The target was a SUKH-3 domain-containing protein from Variovorax.

Its sequence: MDYQFNEKLVSALEGAGWISRRKVKVSSYVLDWKNEGYKIFPGALRFAENFGGTVLKHPGYNGEGFDESCFDPSAASRRLDRSWVVEDYQILAKEELIPVGQGYSGHLTYLLGDGGGFYGGFDDYFCKIGNTVEDALANIIFAKGFEKISS

The starting minibinder: MTEAQRKIDRQLDTIEIYSRQIKNDKRKLRSALKYIRDFIDEHRDDMTPEQRRFAEAIYRSVEARLEAA

Every structure and binding outcome here came from prediction, not measurement.

We began with Tyr18Leu in the binder's first helix, where the tyrosine rested against the target's Phe122 and hydrogen-bonded to its Asp123. Per the model, this replacement probably lowered affinity, and we kept the starting design. Leucine reached the target's His107 and Phe122 but made no hydrogen bond, suggesting that the ring, its hydroxyl or both had been useful.

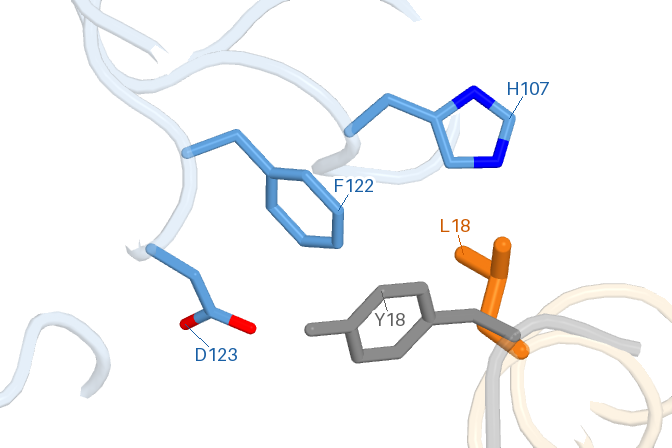
Tyr18Leu beside the target's His107, Phe122 and Asp123, with the old side chain gray, the new one orange and target residues blue. In every panel, a dashed line is a polar contact in that particular model; only those that persist from model to model count as bonds in the text.

Next came Arg27Phe, in the second helix. On the target, this arginine formed salt bridges with Glu87 and Asp88, lay against Trp84 and hydrogen-bonded to the Ser83 backbone. When phenylalanine was introduced, predicted binding declined sharply. No reliable complex emerged, plausibly because an uncharged ring could replace none of the polar interactions.

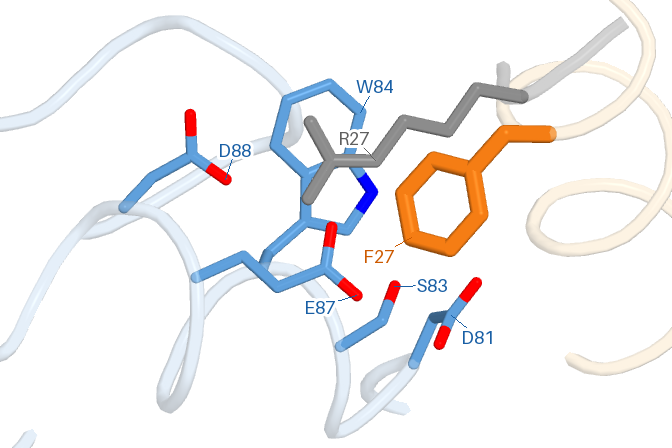
Arg27Phe laid onto the earlier pose, with the target's Ser83, Trp84, Glu87 and Asp88.

Round three tried Ile15Ser, where the binder's first helix just grazed the target's His107. With serine, engagement was predicted to be enhanced, and this design became the current lead. Ser15 hydrogen-bonded to His107, so a small polar group probably suited the imidazole better than a branched hydrocarbon. Elsewhere, binder Gln11 settled against target Ser105, while binder Ser31 lost its packing with target Asp81.

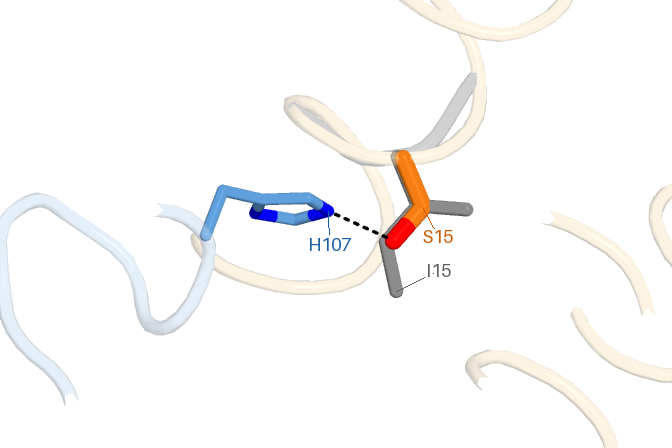
Ile15Ser beside the target's His107.

With Ser15 in place, Tyr35Phe altered a second-helix residue that lay across the target's Arg79, Gly106 and His107 and hydrogen-bonded to the Gly106 backbone. The computed effect was reduced engagement relative to the current lead. Phenylalanine still met Arg79 and Gly106, but the hydrogen bond and the His107 contact were gone. Since only the hydroxyl had been removed, it probably helped fasten the ring in place.

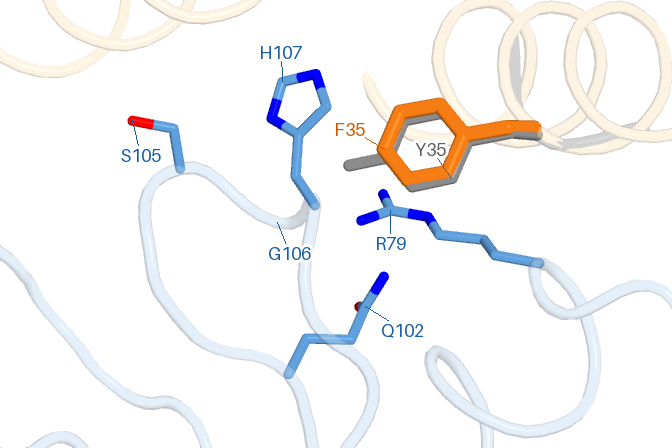
Tyr35Phe among the target's Arg79, Gly106 and His107.

Gln11Glu put a charge on the first-helix residue that now leaned on the target's Ser105. The predicted verdict was reduced binding. Glutamate kept that contact, although the binder's Thr14 lost its own with Ser105, which may have accounted for the decline.

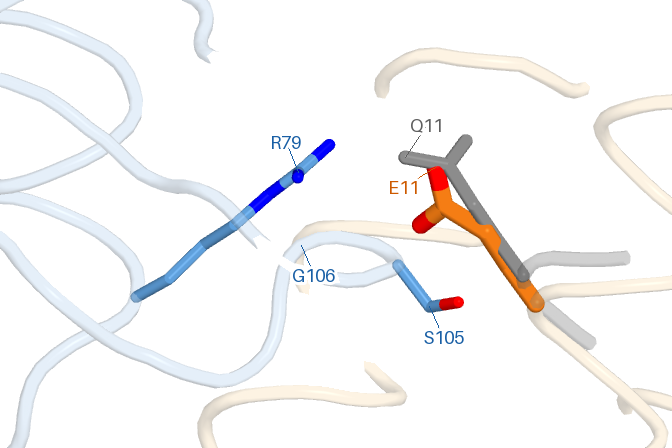
Gln11Glu near the target's Arg79, Ser105 and Gly106.

Phe39Ala removed a second-helix ring that only brushed the target's Arg79. According to the model, affinity probably fell a long way, and no dependable binding arrangement was found. So faint a contact did not explain the loss; perhaps the ring supported the binder's own fold.

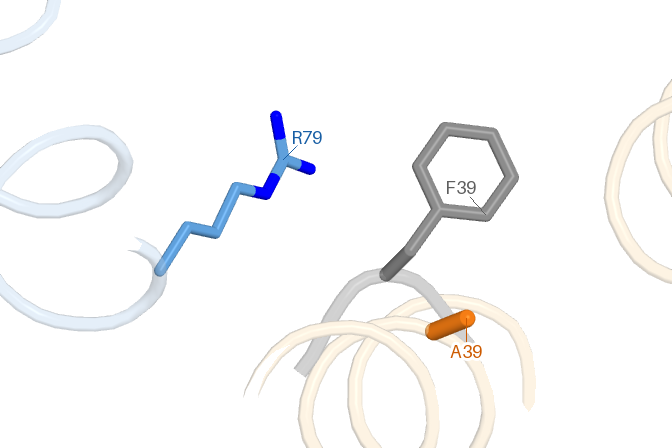
Phe39Ala beside the target's Arg79.

One position back, Asp38Ala replaced an aspartate that both pressed against the target's Arg78 and Arg79 and formed salt bridges with them. When it entered the current lead, predicted binding improved, and Ala38 was carried forward with Ser15. Alanine still nestled against both arginines, and binder Ser31 regained its packing with target Asp81. Exposed salt bridges do not always repay the cost of shedding water, and a compact side chain may simply have fitted better.

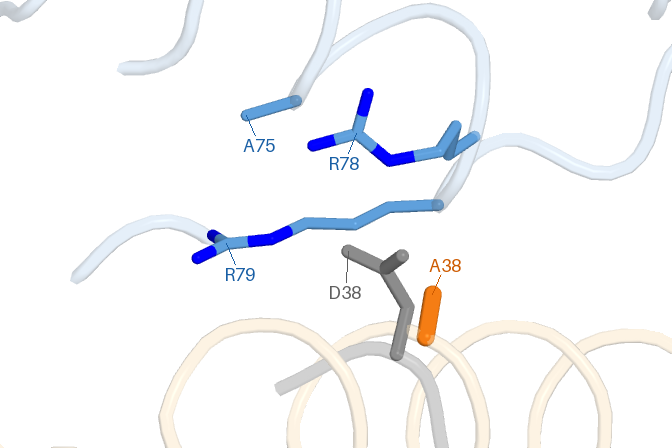
Asp38Ala with the target's Ala75, Arg78 and Arg79.

Ala38Met then lengthened that same side chain, tucked against the target's Arg78 and Arg79. With methionine, engagement was expected to be severely impaired. The model could not place the binder with confidence. Limited room would fit all three residues seen here: alanine preferred, aspartate accommodated, methionine too long.

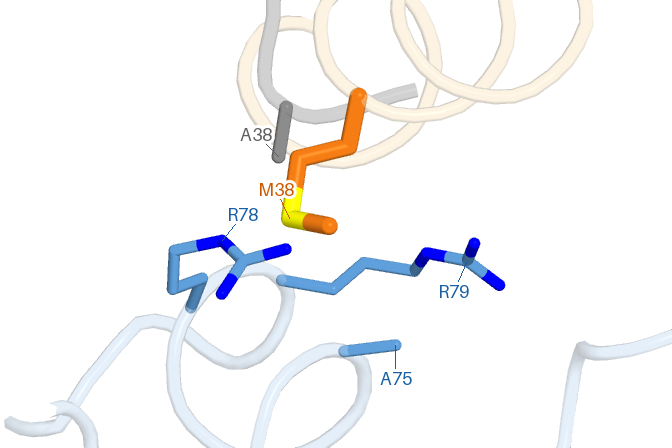
Ala38Met with the target's Ala75, Arg78 and Arg79.

Round nine brought Lys7Phe, at a first-helix lysine that formed a salt bridge with the target's Glu68. Modelled engagement came out far below that of the current lead. Phenylalanine found no lasting partner, and although binder Tyr35 gained a hydrogen bond to target Gln102, this apparently could not make up for the lost charge pair.

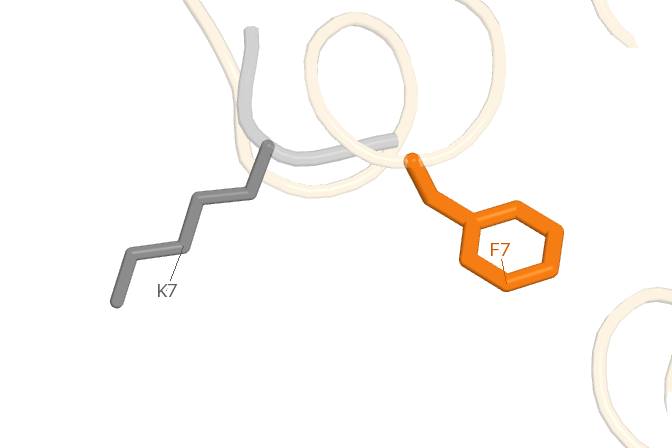
Lys7Phe with the old binder laid onto the new pose and no target residue close enough to draw.

Arg27Tyr returned to the arginine that held the target's Ser83 backbone, Trp84, Glu87 and Asp88. The computed verdict was greatly reduced binding, with no trustworthy pose. Adding a hydroxyl to the ring had not helped, which pointed to a need for positive charge beside those acidic residues.

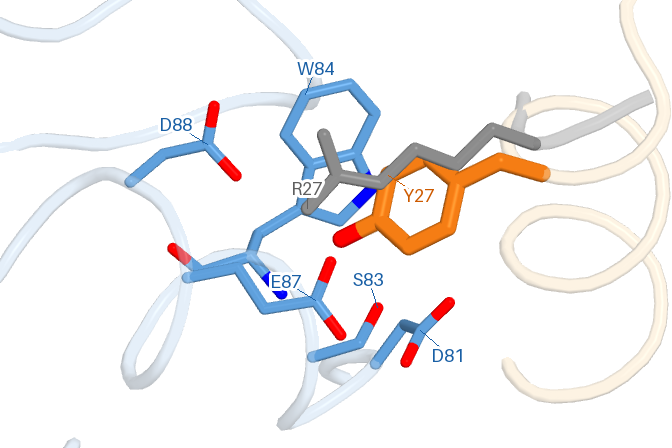
Arg27Tyr laid onto the earlier pose, with the target's Ser83, Trp84, Glu87 and Asp88.

Gln11Glu came up again, now in the lead carrying Ala38, where the glutamine only skimmed the target's Arg79, Ser105 and His107. Per the model, affinity probably did not change, and we kept glutamine. Glutamate lightly touched Arg79, and binder Tyr35 gained a hydrogen bond to target Gln102. The contrast with round five suggested that position 11 mattered less once it sat loosely against the target.

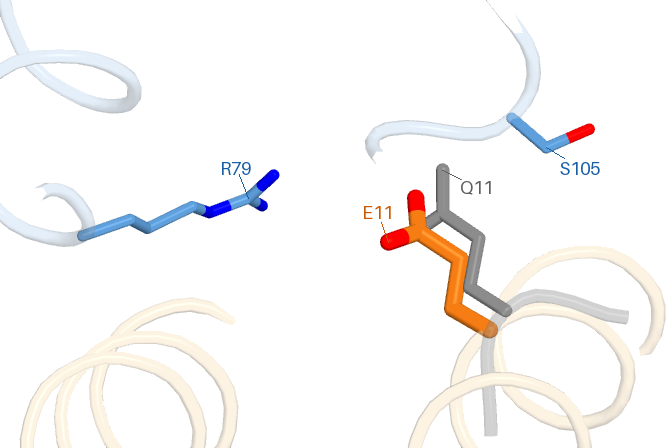
Gln11Glu near the target's Arg79 and Ser105.

His43Tyr exchanged rings late in the second helix, where histidine made glancing contact with the target's Arg79. When it was introduced, predicted binding held steady, and the lead stayed as it was. Tyrosine touched Arg79 just as lightly, so neither ring seemed to contribute much.

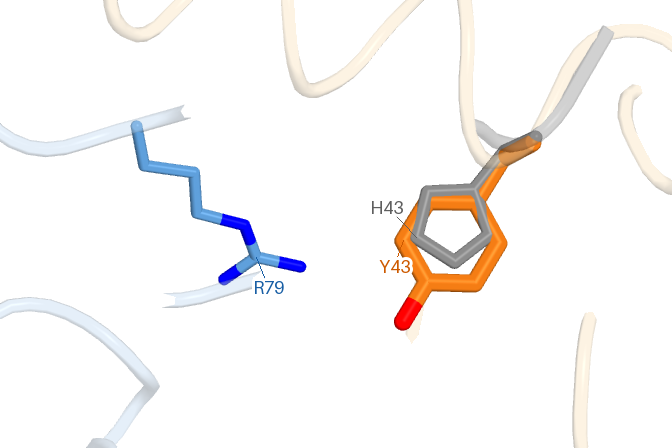
His43Tyr beside the target's Arg79.

Ala57Ser took us to the third helix, at a residue with no persistent target contact. With serine, engagement was predicted to be preserved, and the replacement was not adopted. Serine also stayed clear of the target, which probably explained the result; a new contact between binder Lys34 and target Arg79 brought no evident benefit.

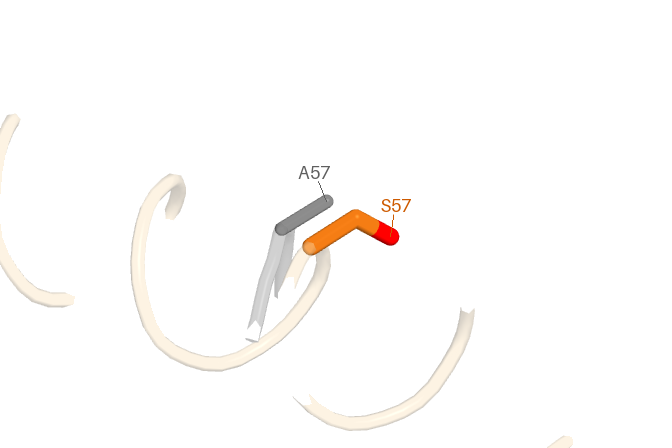
Ala57Ser, with no target residue close enough to draw.

Asp46Glu lengthened a second-helix acid that likewise had no regular partner on the target. Computed engagement was comparable to that of the current lead, which we retained. Glutamate found no partner either, and keeping the same charge outside the interface presumably disturbed little.

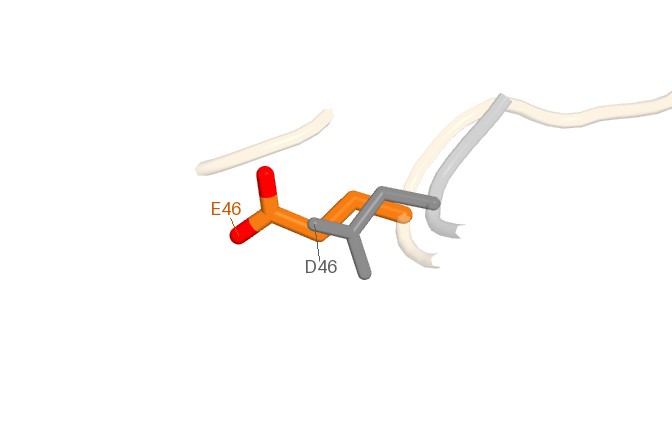
Asp46Glu, with no target residue near enough to show.

Round fifteen repeated Arg27Phe in the current lead, whose arginine still engaged the target's Ser83, Trp84, Glu87 and Asp88. The predicted verdict was again much weaker binding, without a credible complex. Ser15 and Ala38 had apparently not eased the dependence on this arginine.

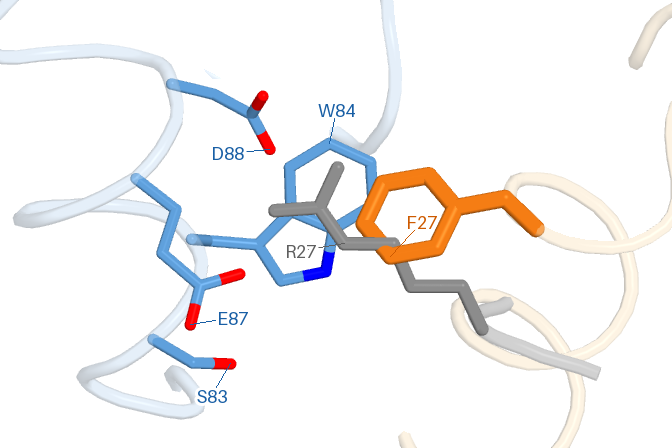
Arg27Phe with the target's Ser83, Trp84, Glu87 and Asp88.

Lys34Tyr changed the middle of the second helix. On the target, this lysine formed a salt bridge with Glu36, hydrogen-bonded to the Arg78 backbone and lay along Leu80 and Asp81. By the model's account, affinity probably dropped steeply. Tyrosine kept only the Asp81 contact, and binder Ser31 lost its packing there. A rigid ring seemed a poor substitute for a flexible chain with a charged tip.

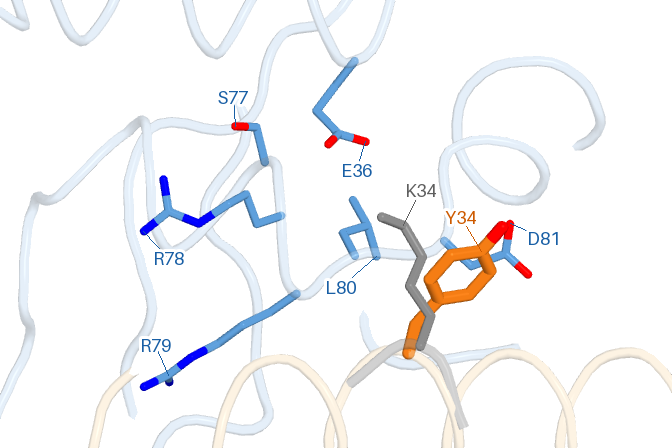
Lys34Tyr among the target's Glu36, Arg78, Leu80 and Asp81.

Lys28Asn shortened another second-helix lysine, one that rested on the target's Asp123 and formed a salt bridge with its Asp124. When asparagine went in, predicted binding declined heavily. No convincing pose was found, probably because asparagine had neither the reach nor the charge for this acidic loop.

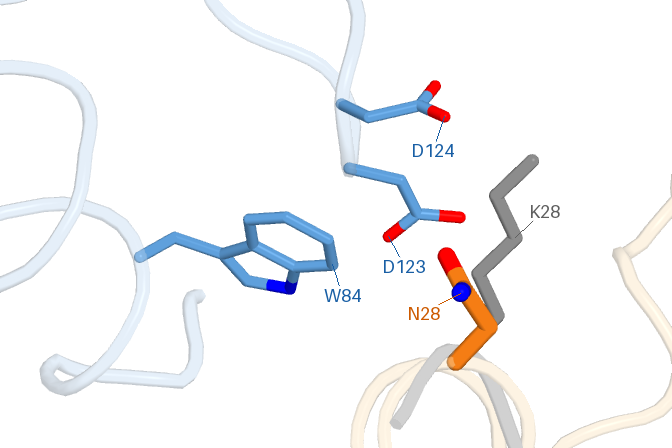
Lys28Asn with the target's Trp84, Asp123 and Asp124.

Lys28Gly removed that side chain from beside the target's Asp123 and Asp124 altogether. With glycine, engagement was expected to be badly impaired. The position kept no stable target contact. Glycine can also loosen a helix, but the loss of the long, positive side chain was the likelier cause, being shared with asparagine.

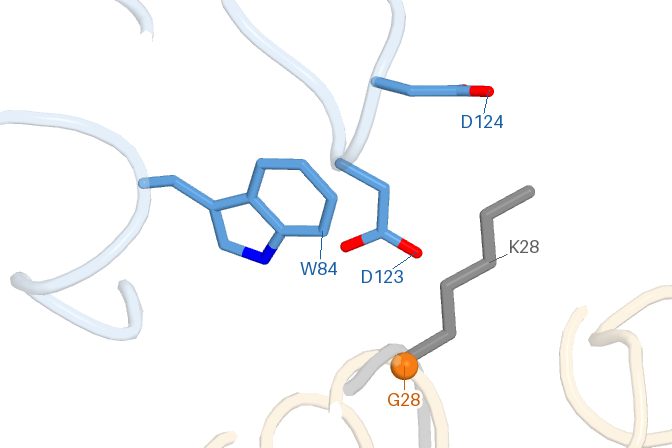
Lys28Gly with the target's Trp84, Asp123 and Asp124.

Gln11Val placed a branched hydrocarbon where glutamine grazed the target's Arg79, Ser105 and His107. The modelled verdict was essentially unchanged binding, so glutamine stayed. Valine brushed Ser105 and His107. Binder Tyr18 gained contact with target Asp123, binder Lys28 met target Trp84, and binder Ser31 left target Asp81 to hydrogen-bond with Asp123. These shifts may have roughly cancelled.

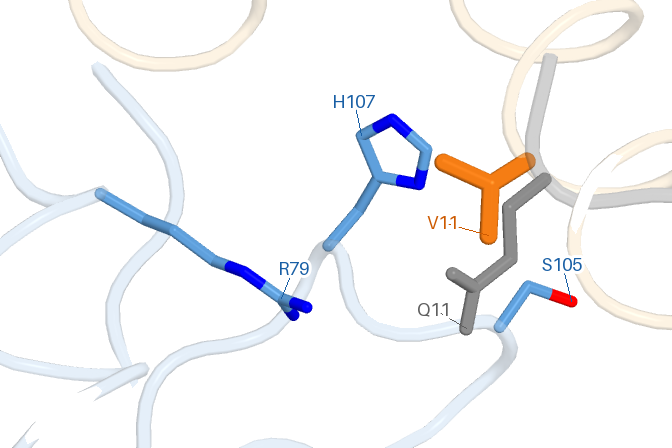
Gln11Val near the target's Arg79, Ser105 and His107.

The best design overall carried Ile15Ser and Asp38Ala. It had a confidently modelled interface and was predicted to bind far better than the starting minibinder.

Its sequence: MTEAQRKIDRQLDTSEIYSRQIKNDKRKLRSALKYIRAFIDEHRDDMTPEQRRFAEAIYRSVEARLEAA

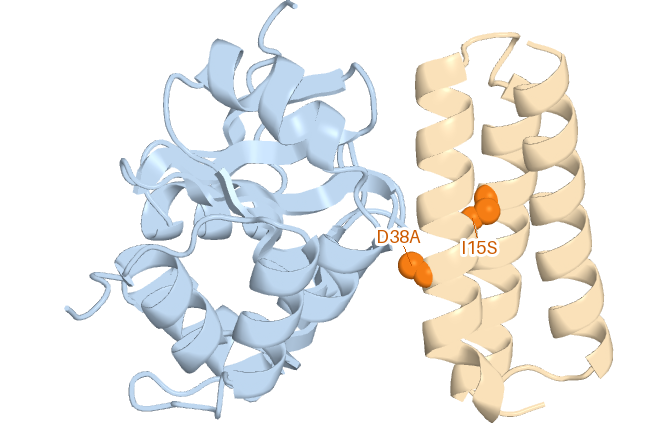
The whole final complex, with the target pale blue, the binder pale orange and the side chains from Ile15Ser and Asp38Ala as orange spheres.

So what did this target want from a binder? Above all, the predictions favored long, positive side chains facing its acids: binder Arg27 at target Glu87 and Asp88, Lys28 at target Asp124, Lys34 at target Glu36, and Lys7 at target Glu68. Every uncharged replacement tried at those positions brought a large predicted loss. They also favored the binder's tyrosines, Tyr18 against target Phe122 and Tyr35 with its hydroxyl on the backbone of target Gly106, as well as binder Phe39, possibly for structural support.

Small side chains were preferred at binder positions 15 and 38: serine near target His107, although that hydrogen bond did not persist in the final model, and alanine against target Arg78 and Arg79. Binder positions 43, 46 and 57 tolerated the replacements tried, as did position 11 once Ala38 was present. What the predictions argued against was trading the positive charges for aromatic or short neutral residues, stripping the ring from position 18 or 39 or the hydroxyl from position 35, and crowding position 38 with a long side chain.